# Redesigning a minibinder against a lipocalin-like protein

The target is a lipocalin-like domain-containing protein from a Saprospiraceae bacterium.

Target sequence: MRIVVLCLFVLTLVSCNRDPHVSSAMVVGAWEVVSAERNGKETETLNGAYFEFGDNGTMTSNYLGEDETSLFSVNDAMIKQVRPDQSEIDFKVEKMIPDTMILATSIQTIPFRFVMRKINSEHEAN

Starting binder sequence: NRERRRYFYRFLYFYLLDKAKEAIEKYAKENGGISPKVAEEILRAISNILWAILEAELDRAAQ

Co-folded model of the target and the binder:
């Protein structure tokens, strides 16, 4: 029985390391893309794009070019964006720590990956 | 500056890709349909070409 217990312990460690626990509270805030990949290749074209997730279920971003406000929801380490034209974009949260979030998505069948850092909060004076 | 050019090229890429999708859908409707898989492969090829052109323009402007 000791070998079975050890195997179960190892399996739980591997499971805990694959998908981060993500809640909407962790996602809420403003984030800036500091590096990105398109189709598995690094690109600078997306650097400086921002994502702002509100606590009211709306998000604003310019990652597709123009500033656009859409709806979002968070479930099972996924962020679902619903754009004004009713199209949906799903982002997999690959990493979530206090100041860094990594998102993966597919846009028109092309994989994109964004490494984002949290923008300083409203705690700073304007 | 480079940040504003990145914004513009990213916008242009997604805008042109949306227009290509509309054109493929219109062609498919007028000509009895294209399988979804063929349409997807065409869009992927266009997407890769557009991205390569826009990145080359961004790199050229940096010289």
């Amino acid at each position: 029985m000791r070998i079975v217990v050890l195997c179960l312990f190892v399996l739980t460690l591997v499971s805990c390391n694959r998908d981060p626990h993500v809640s909407s509270a962790m996602v809420v805030g403003a984030w800036e893309v500091v590096s990105a990949e398109r189709n598995g290749k690094e690109t600078e074209t997306l650097n400086g794009a921002y994502f702002e997730f509100g606590d009211n279920g709306t998000m604003t971003s310019n990652y597709l070019g123009e500033d656009e406000t859409s709806l979002f929801s968070v479930n099972d380490a996924m962020i679902k964006q619903v754009r004004p034209d009713q199209s949906e974009i799903d982002f997999k949260v690959e990493k979530m720590i206090p100041d860094t979030m990594i998102l993966a998505t597919s846009i028109q069948t092309i994989p994109f990956r964004f490494v984002m850092r949290k923008i300083n909060s409203e705690h700073e004076a304007n | 500056n480079r940040e504003r050019r990145r914004y513009f090229y990213r916008f242009l890429y997604f805008y042109l890709l949306d227009k290509a999708k509309e054109a493929i859908e219109k062609y498919a409707k007028e000509n009895g349909g294209i399988s979804p898989k063929v349409a997807e492969e065409i869009l992927r090829a266009i997407s890769n070409i557009l991205w390569a052109i826009l990145e080359a323009e961004l790199d050229r402007a940096a010289q």

Every structure and binding effect described here is computed, not measured.

## Design 1: E3Q and L58F

Once E3Q and L58F are made, the predicted interaction with the target is strengthened. On the binder's first helix, Glu3 has no steady partner, whereas Gln3 hydrogen-bonds to the backbone of the target's Asn47. On the second helix, Leu58 rests against target Thr45, while the larger Phe58 reaches target Glu44. Either change could be responsible. Both carry forward, making this design the incumbent, the best so far and the base for further changes.

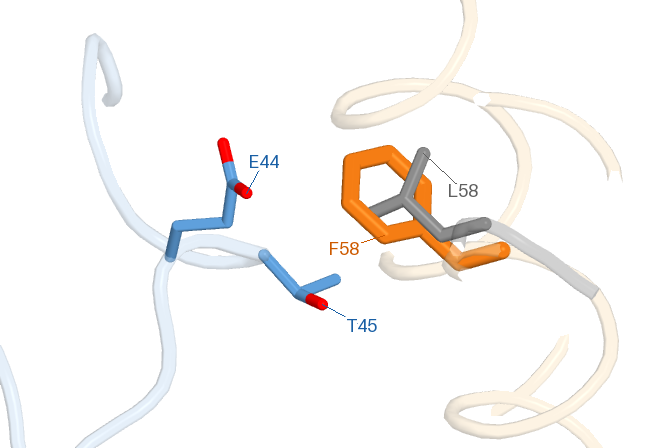
L58F, with the old side chain in gray, the new one in orange, and target Glu44 and Thr45 in blue. Dashes in these pictures mark polar contacts in a single prediction; the text goes by what most predictions agree on, which may be fewer bonds.

## Design 2: Y7V and R44Q

The binder bearing Y7V and R44Q is predicted to stick about as well as the incumbent. Val7 settles against target Gly65, which Tyr7 only brushes. Arg44 grazes the target's Thr109 and Ile110, while Gln44 lies against both and hydrogen-bonds to Thr109. These closer contacts bring no clear gain, so the incumbent stays.

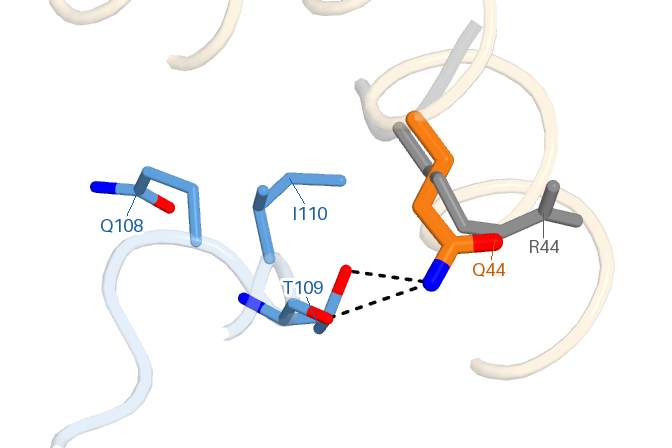
R44Q beside target Gln108, Thr109 and Ile110.

## Design 3: Q3E, R4E and Y7A

Between the incumbent and the Q3E, R4E and Y7A variant, the better predicted binder is the incumbent. Glu3 gives up the hydrogen bond to target Asn47, position 4 has no steady contact either way, and Ala7 only skims target Gly65. The lost bond may matter, as may adding negative charge to a helix that faces the target's Glu44 and Glu66.

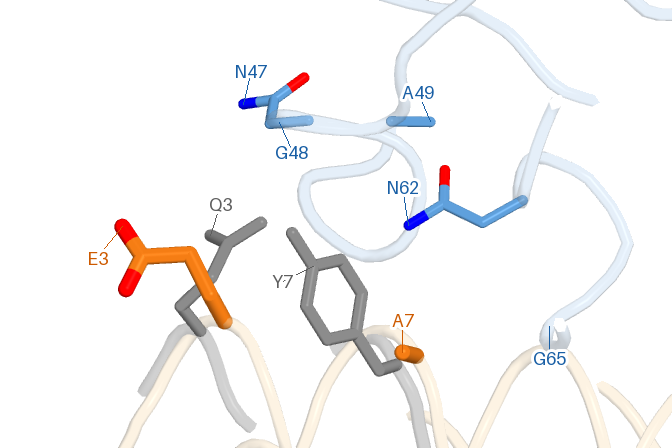
Q3E and Y7A near target Asn47, Gly48, Asn62 and Gly65.

## Design 4: F11Y and L43N

F11Y with L43N registers as no real change in predicted binding. Tyr11 lies against the target's Gly65 and Glu66 just as Phe11 does, suggesting that either ring suits this loop. Asn43 turns a glancing contact with target Gln108 into a hydrogen bond to its backbone, and binder Asp18 also bonds to that residue. Neither change is kept.

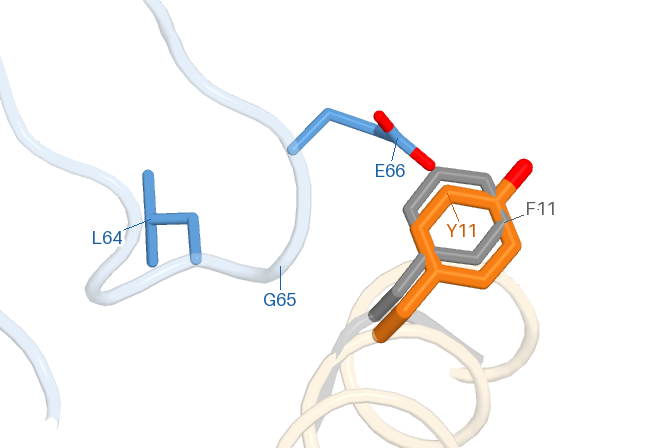
F11Y beside target Leu64, Gly65 and Glu66.

## Design 5: S47Q and N48Q

With S47Q and N48Q, the binder is expected to bind less tightly. In the incumbent, the short side chains of Ser47 and Asn48 both hydrogen-bond to the target's Arg38. Gln47 keeps only its backbone bond to that arginine and reaches toward target Gln108 and Ile110, while Gln48 hardly meets Arg38. Glutamine may simply be too long to hold the arginine from here.

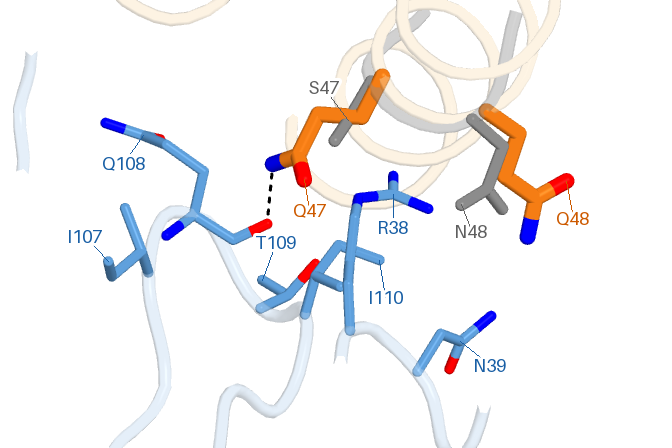
S47Q and N48Q among target Arg38, Asn39, Gln108 and Ile110.

## Design 6: Y9L and L43I

Given Y9L and L43I, predicted affinity drops sharply. Leu9 loses the tyrosine's faint contact with target Thr45, and Ile43 grazes target Gln108 much as leucine does. Elsewhere, the target's Glu44 loses its salt bridge with binder Arg6 and its contact with binder Phe58. The helices may shift, but the contacts at the changed positions do not explain so large a loss.

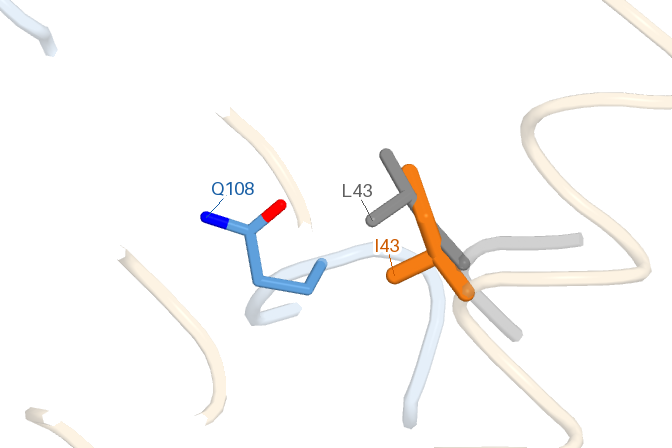
L43I next to target Gln108.

## Design 7: R44H and N48D

Once R44H and N48D are made, the modelled interaction is weakened. His44 rests on and hydrogen-bonds to target Thr109, which Arg44 only brushes. Asp48 replaces the asparagine's hydrogen bond to target Arg38 with a salt bridge. Both look chemically reasonable, so the contacts leave this result unexplained.

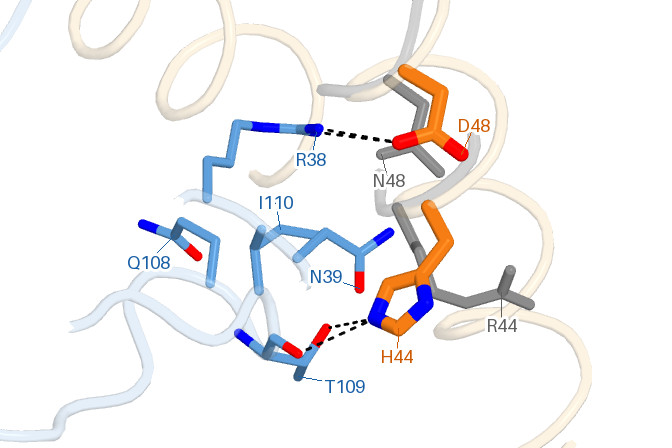
R44H and N48D with target Arg38, Asn39, Thr109 and Ile110.

## Design 8: R2Y and R44E

The binder bearing R2Y and R44E is predicted to stick far worse than the incumbent. Neutral Tyr2 cannot replace the salt bridge from Arg2 to target Glu44, and binder Arg6 loses its bridge to the same residue. The binder's new Glu44 leans on target Ile110. Losing the charge pairs is a plausible cause, although the two changes are not separated.

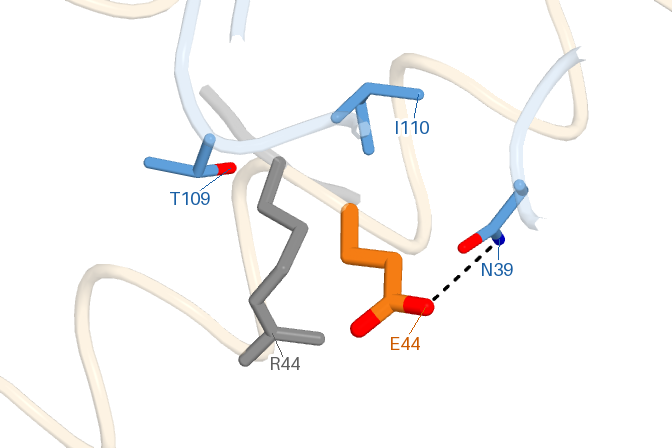
R44E near target Asn39, Thr109 and Ile110.

## Design 9: F14K and S47N

Between the incumbent and the F14K and S47N variant, the predictions favor the incumbent by a wide margin. Its Phe14 nestles among the target's Leu64, Ile107 and Phe112, and its Ser47 bonds to target Arg38. The variant cannot be placed reliably on the target, so its contacts are unknown. Putting a charged lysine in that hydrophobic patch is probably costly.

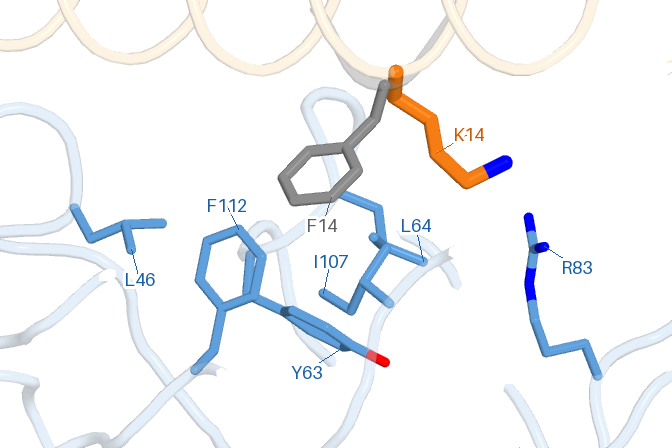
F14K with target Leu46, Leu64, Ile107 and Phe112.

## Design 10: F14Y and K21H

F14Y with K21H registers as a large regression in predicted binding. No dependable bound structure emerges. Tyrosine adds just a hydroxyl to Phe14, but the target's hydrophobic patch may offer it neither room nor a partner. Replacing Lys21, which lies against target Gln108, could also contribute.

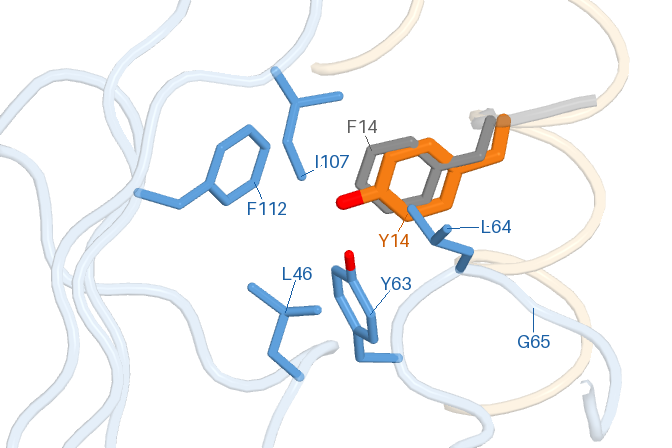
F14Y with target Tyr63, Leu64, Ile107 and Phe112.

## Design 11: E40D, L43F and E55D

With E40D, L43F and E55D, the binder is expected to hold less tightly. Asp40 loses the glutamate's contact with target Thr109. Glu55 hydrogen-bonds to the target's Thr43 and Thr45, but Asp55 reaches only Thr45. Phe43 makes fuller contact with target Gln108 than leucine does, yet the shorter reach of the acids may outweigh that.

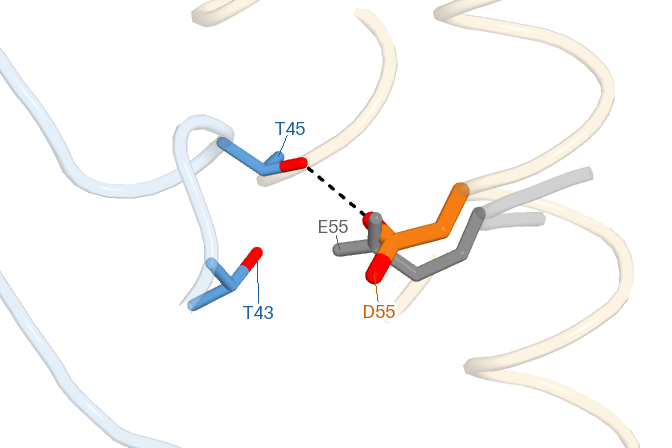
E55D beside target Thr43 and Thr45.

## Design 12: R5Y and E40K

Given R5Y and E40K, affinity is predicted to increase. Position 5 has no steady target contact before or after, and Lys40 sits against target Thr109 just as Glu40 does. The contacts do not explain the gain, which might reflect charge distribution or helix stability. Both changes carry forward in the new incumbent.

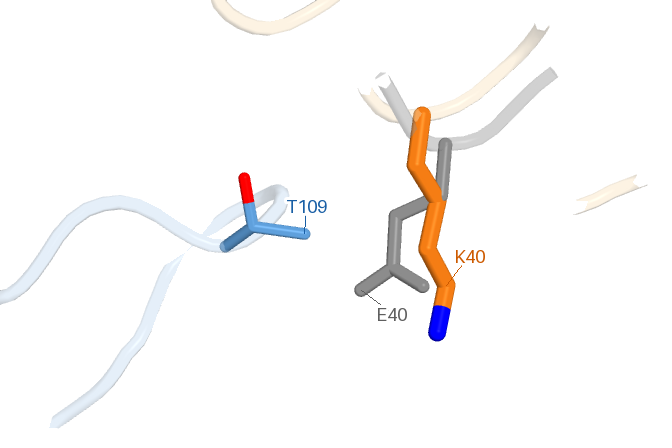
E40K next to target Thr109.

## Design 13: D18N, K21A and N48D

Once D18N, K21A and N48D are made, the computed interaction grows stronger. Unlike Asp18, Asn18 hydrogen-bonds to target Gln108, while trimming Lys21 to alanine leaves only a light touch on that residue. Asp48 trades a hydrogen bond for a salt bridge with target Arg38, which binder Tyr13 now also leans on.

The charge pair may help, but N48D is also part of the unsuccessful design 7, so the credit belongs to the set. This design becomes the incumbent.

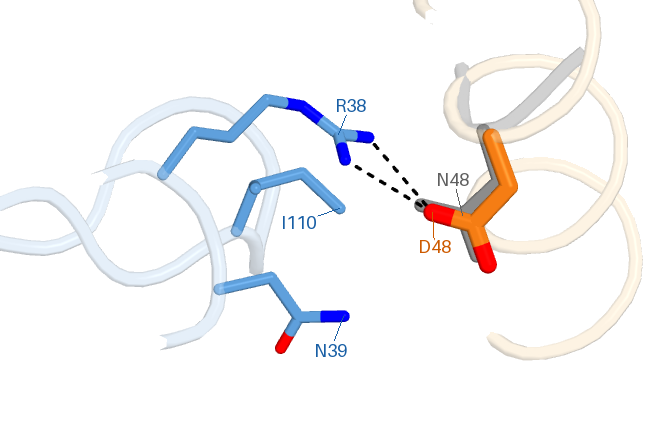
N48D near target Arg38, Asn39 and Ile110.

## Design 14: R10Q and R44Y

The binder bearing R10Q and R44Y is predicted to stick far worse than the incumbent, and its placement is uncertain. Arg10 hydrogen-bonds to the target backbone at Thr45, Asn47 and Asn62 while lying against Leu46, Ala49 and Tyr63. A shorter, neutral glutamine is unlikely to span that network. Arg44's bonds to target Asn39 and Thr109 are also at stake.

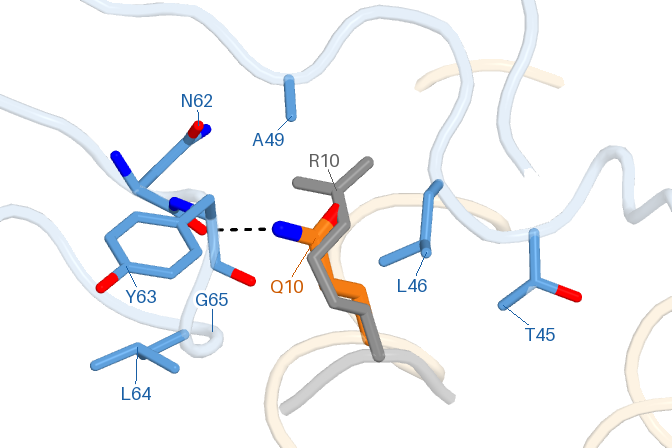
R10Q among target Thr45, Leu46, Ala49, Asn62 and Tyr63.

## Design 15: R44H, L50I and D59A

Between the incumbent and the R44H, L50I and D59A variant, the better predicted binder is the variant. His44 gives up the arginine's bond to target Asn39, keeps the one to the Thr109 backbone, and adds a bond to that threonine's side chain and contact with target Ile110. Positions 50 and 59 have no steady target contact in either form.

Histidine seems to fit here, though design 7 shows it guarantees nothing, and the other changes may act through the helix. All three join the incumbent.

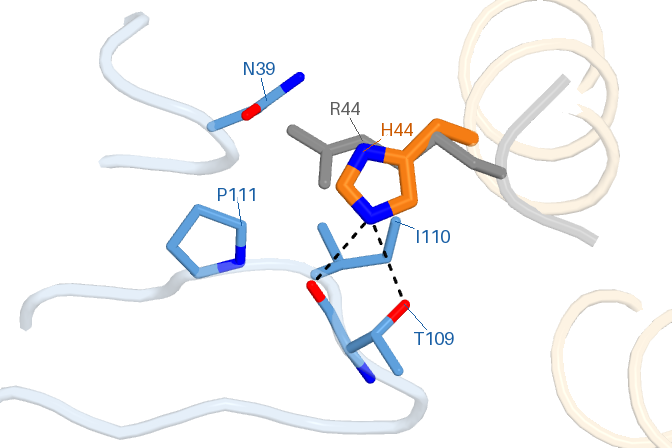
R44H beside target Asn39, Thr109, Ile110 and Pro111.

## Design 16: F14T, K40E and F58I

The combination of F14T, K40E and F58I registers as a steep regression in predicted binding, with no trustworthy bound structure. Threonine is probably too small and polar to replace Phe14 against the target's Leu46, Leu64, Ile107 and Phe112. The other changes may add to the damage, since Lys40 meets target Thr109 and Phe58 covers target Glu44 and Thr45.

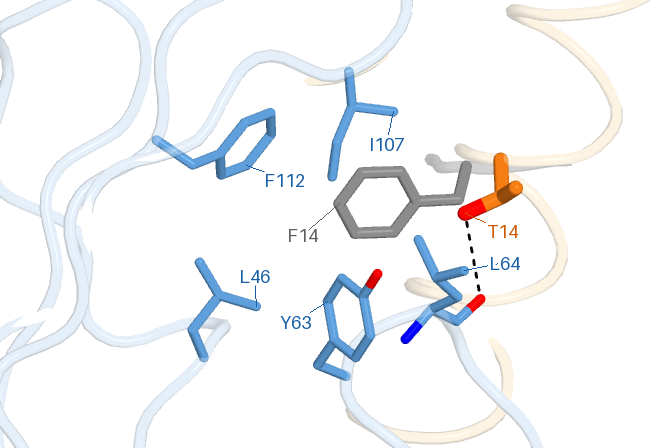
F14T with target Leu46, Leu64, Ile107 and Phe112.

## Design 17: Y7A and I34L

With Y7A and I34L, the binder is expected to bind about as tightly as the incumbent. Tyr7 lies across the target's Gly65 and Glu66, whereas Ala7 merely grazes Gly65. Position 34, in the binder's loop, has no steady target contact either way. The ring at position 7 appears dispensable, but neither change is kept.

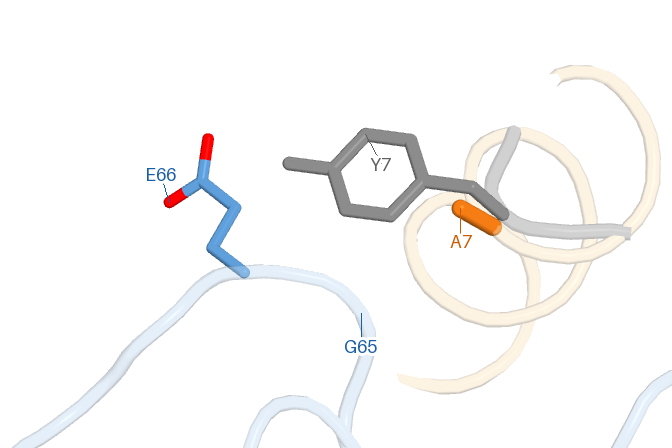
Y7A beside target Gly65 and Glu66.

## Design 18: E41A and F58L

Given E41A and F58L, affinity is predicted to decrease. Neither residue at position 41 engages the target. Leu58 keeps the contact with target Thr45 but, unlike Phe58, misses target Glu44. This mirrors design 1 and suggests that the broad ring covers this loop better, although both comparisons include a second change.

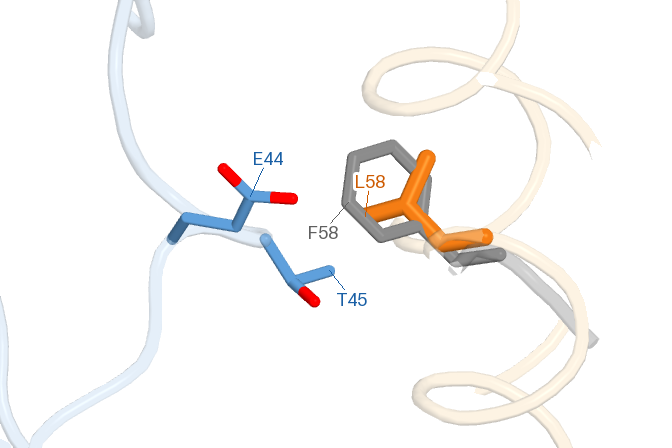
F58L beside target Glu44 and Thr45.

## Design 19: R10V and N18Q

Once R10V and N18Q are made, the predicted interaction is severely undermined. Gln18 preserves the hydrogen bond to target Gln108. Val10 touches the target's Leu46, Leu64 and Gly65, but its side chain cannot make the arginine's bonds to the target backbone. The binder's Arg2 and Arg6 also lose their salt bridges with target Glu44. Removing Arg10 is the likelier cause.

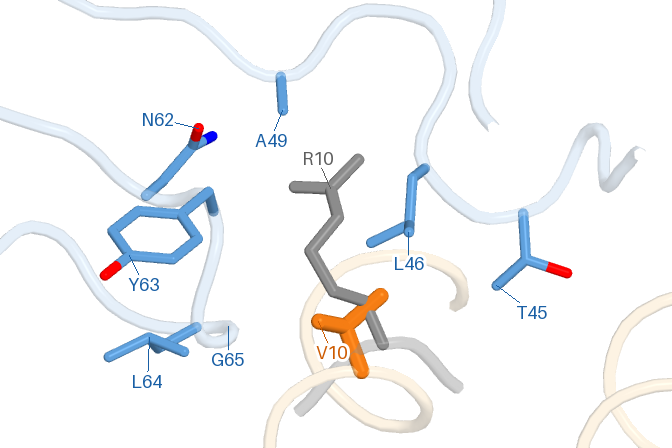
R10V among target Thr45, Leu46, Asn62, Leu64 and Gly65.

## The final binder

The best overall is design 15, which is predicted to bind far better than the start. It carries E3Q, R5Y, D18N, K21A, E40K, R44H, N48D, L50I, L58F and D59A.

Final binder sequence: NRQRYRYFYRFLYFYLLNKAAEAIEKYAKENGGISPKVAKEILHAISDIIWAILEAEFARAAQ

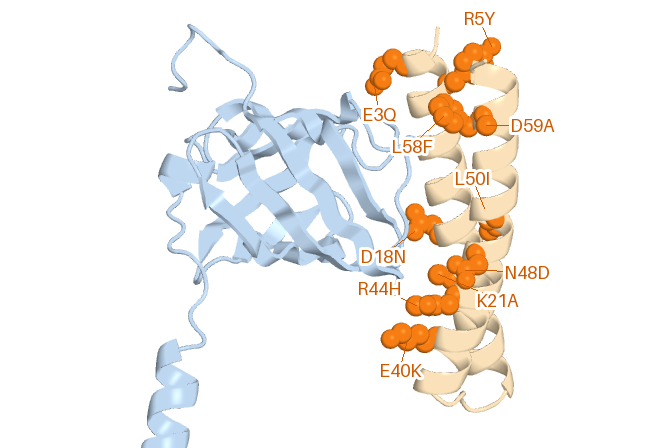
The final complex, with the target in pale blue, the binder in pale orange, and side chains that differ from the start as orange spheres.

## What this target wants

Every design combines changes, so preferences at single positions are inferences. Most clearly, the predictions favor two anchors on the binder's first helix: Phe14 in the hydrophobic patch of target Leu46, Leu64, Ile107 and Phe112, and Arg10 bonded to the backbone of the neighboring target loops.

Along the target's Thr43 to Asn47 loop, they favor arginines at binder positions 2 and 6 to pair with target Glu44, a neutral amide at 3, the reach of glutamate at 55 and an aromatic ring at 58. Target Arg38 appears to suit short polar partners, here Ser47 and Asp48, flanked by the binder's Tyr13 and Trp51. At target Gln108 and Thr109, the favored combination includes hydrogen bonds from Asn18 and His44 and contact from Lys40.

The predictions argue against charged, hydroxyl-bearing or small replacements for Phe14, shorter neutral residues in place of Arg10, glutamines at 47 and 48 together, and changes that break the salt bridges to target Glu44. They also give little reason to chase contacts for their own sake, since a new hydrogen bond can appear in a design whose modelled binding is unchanged or worse.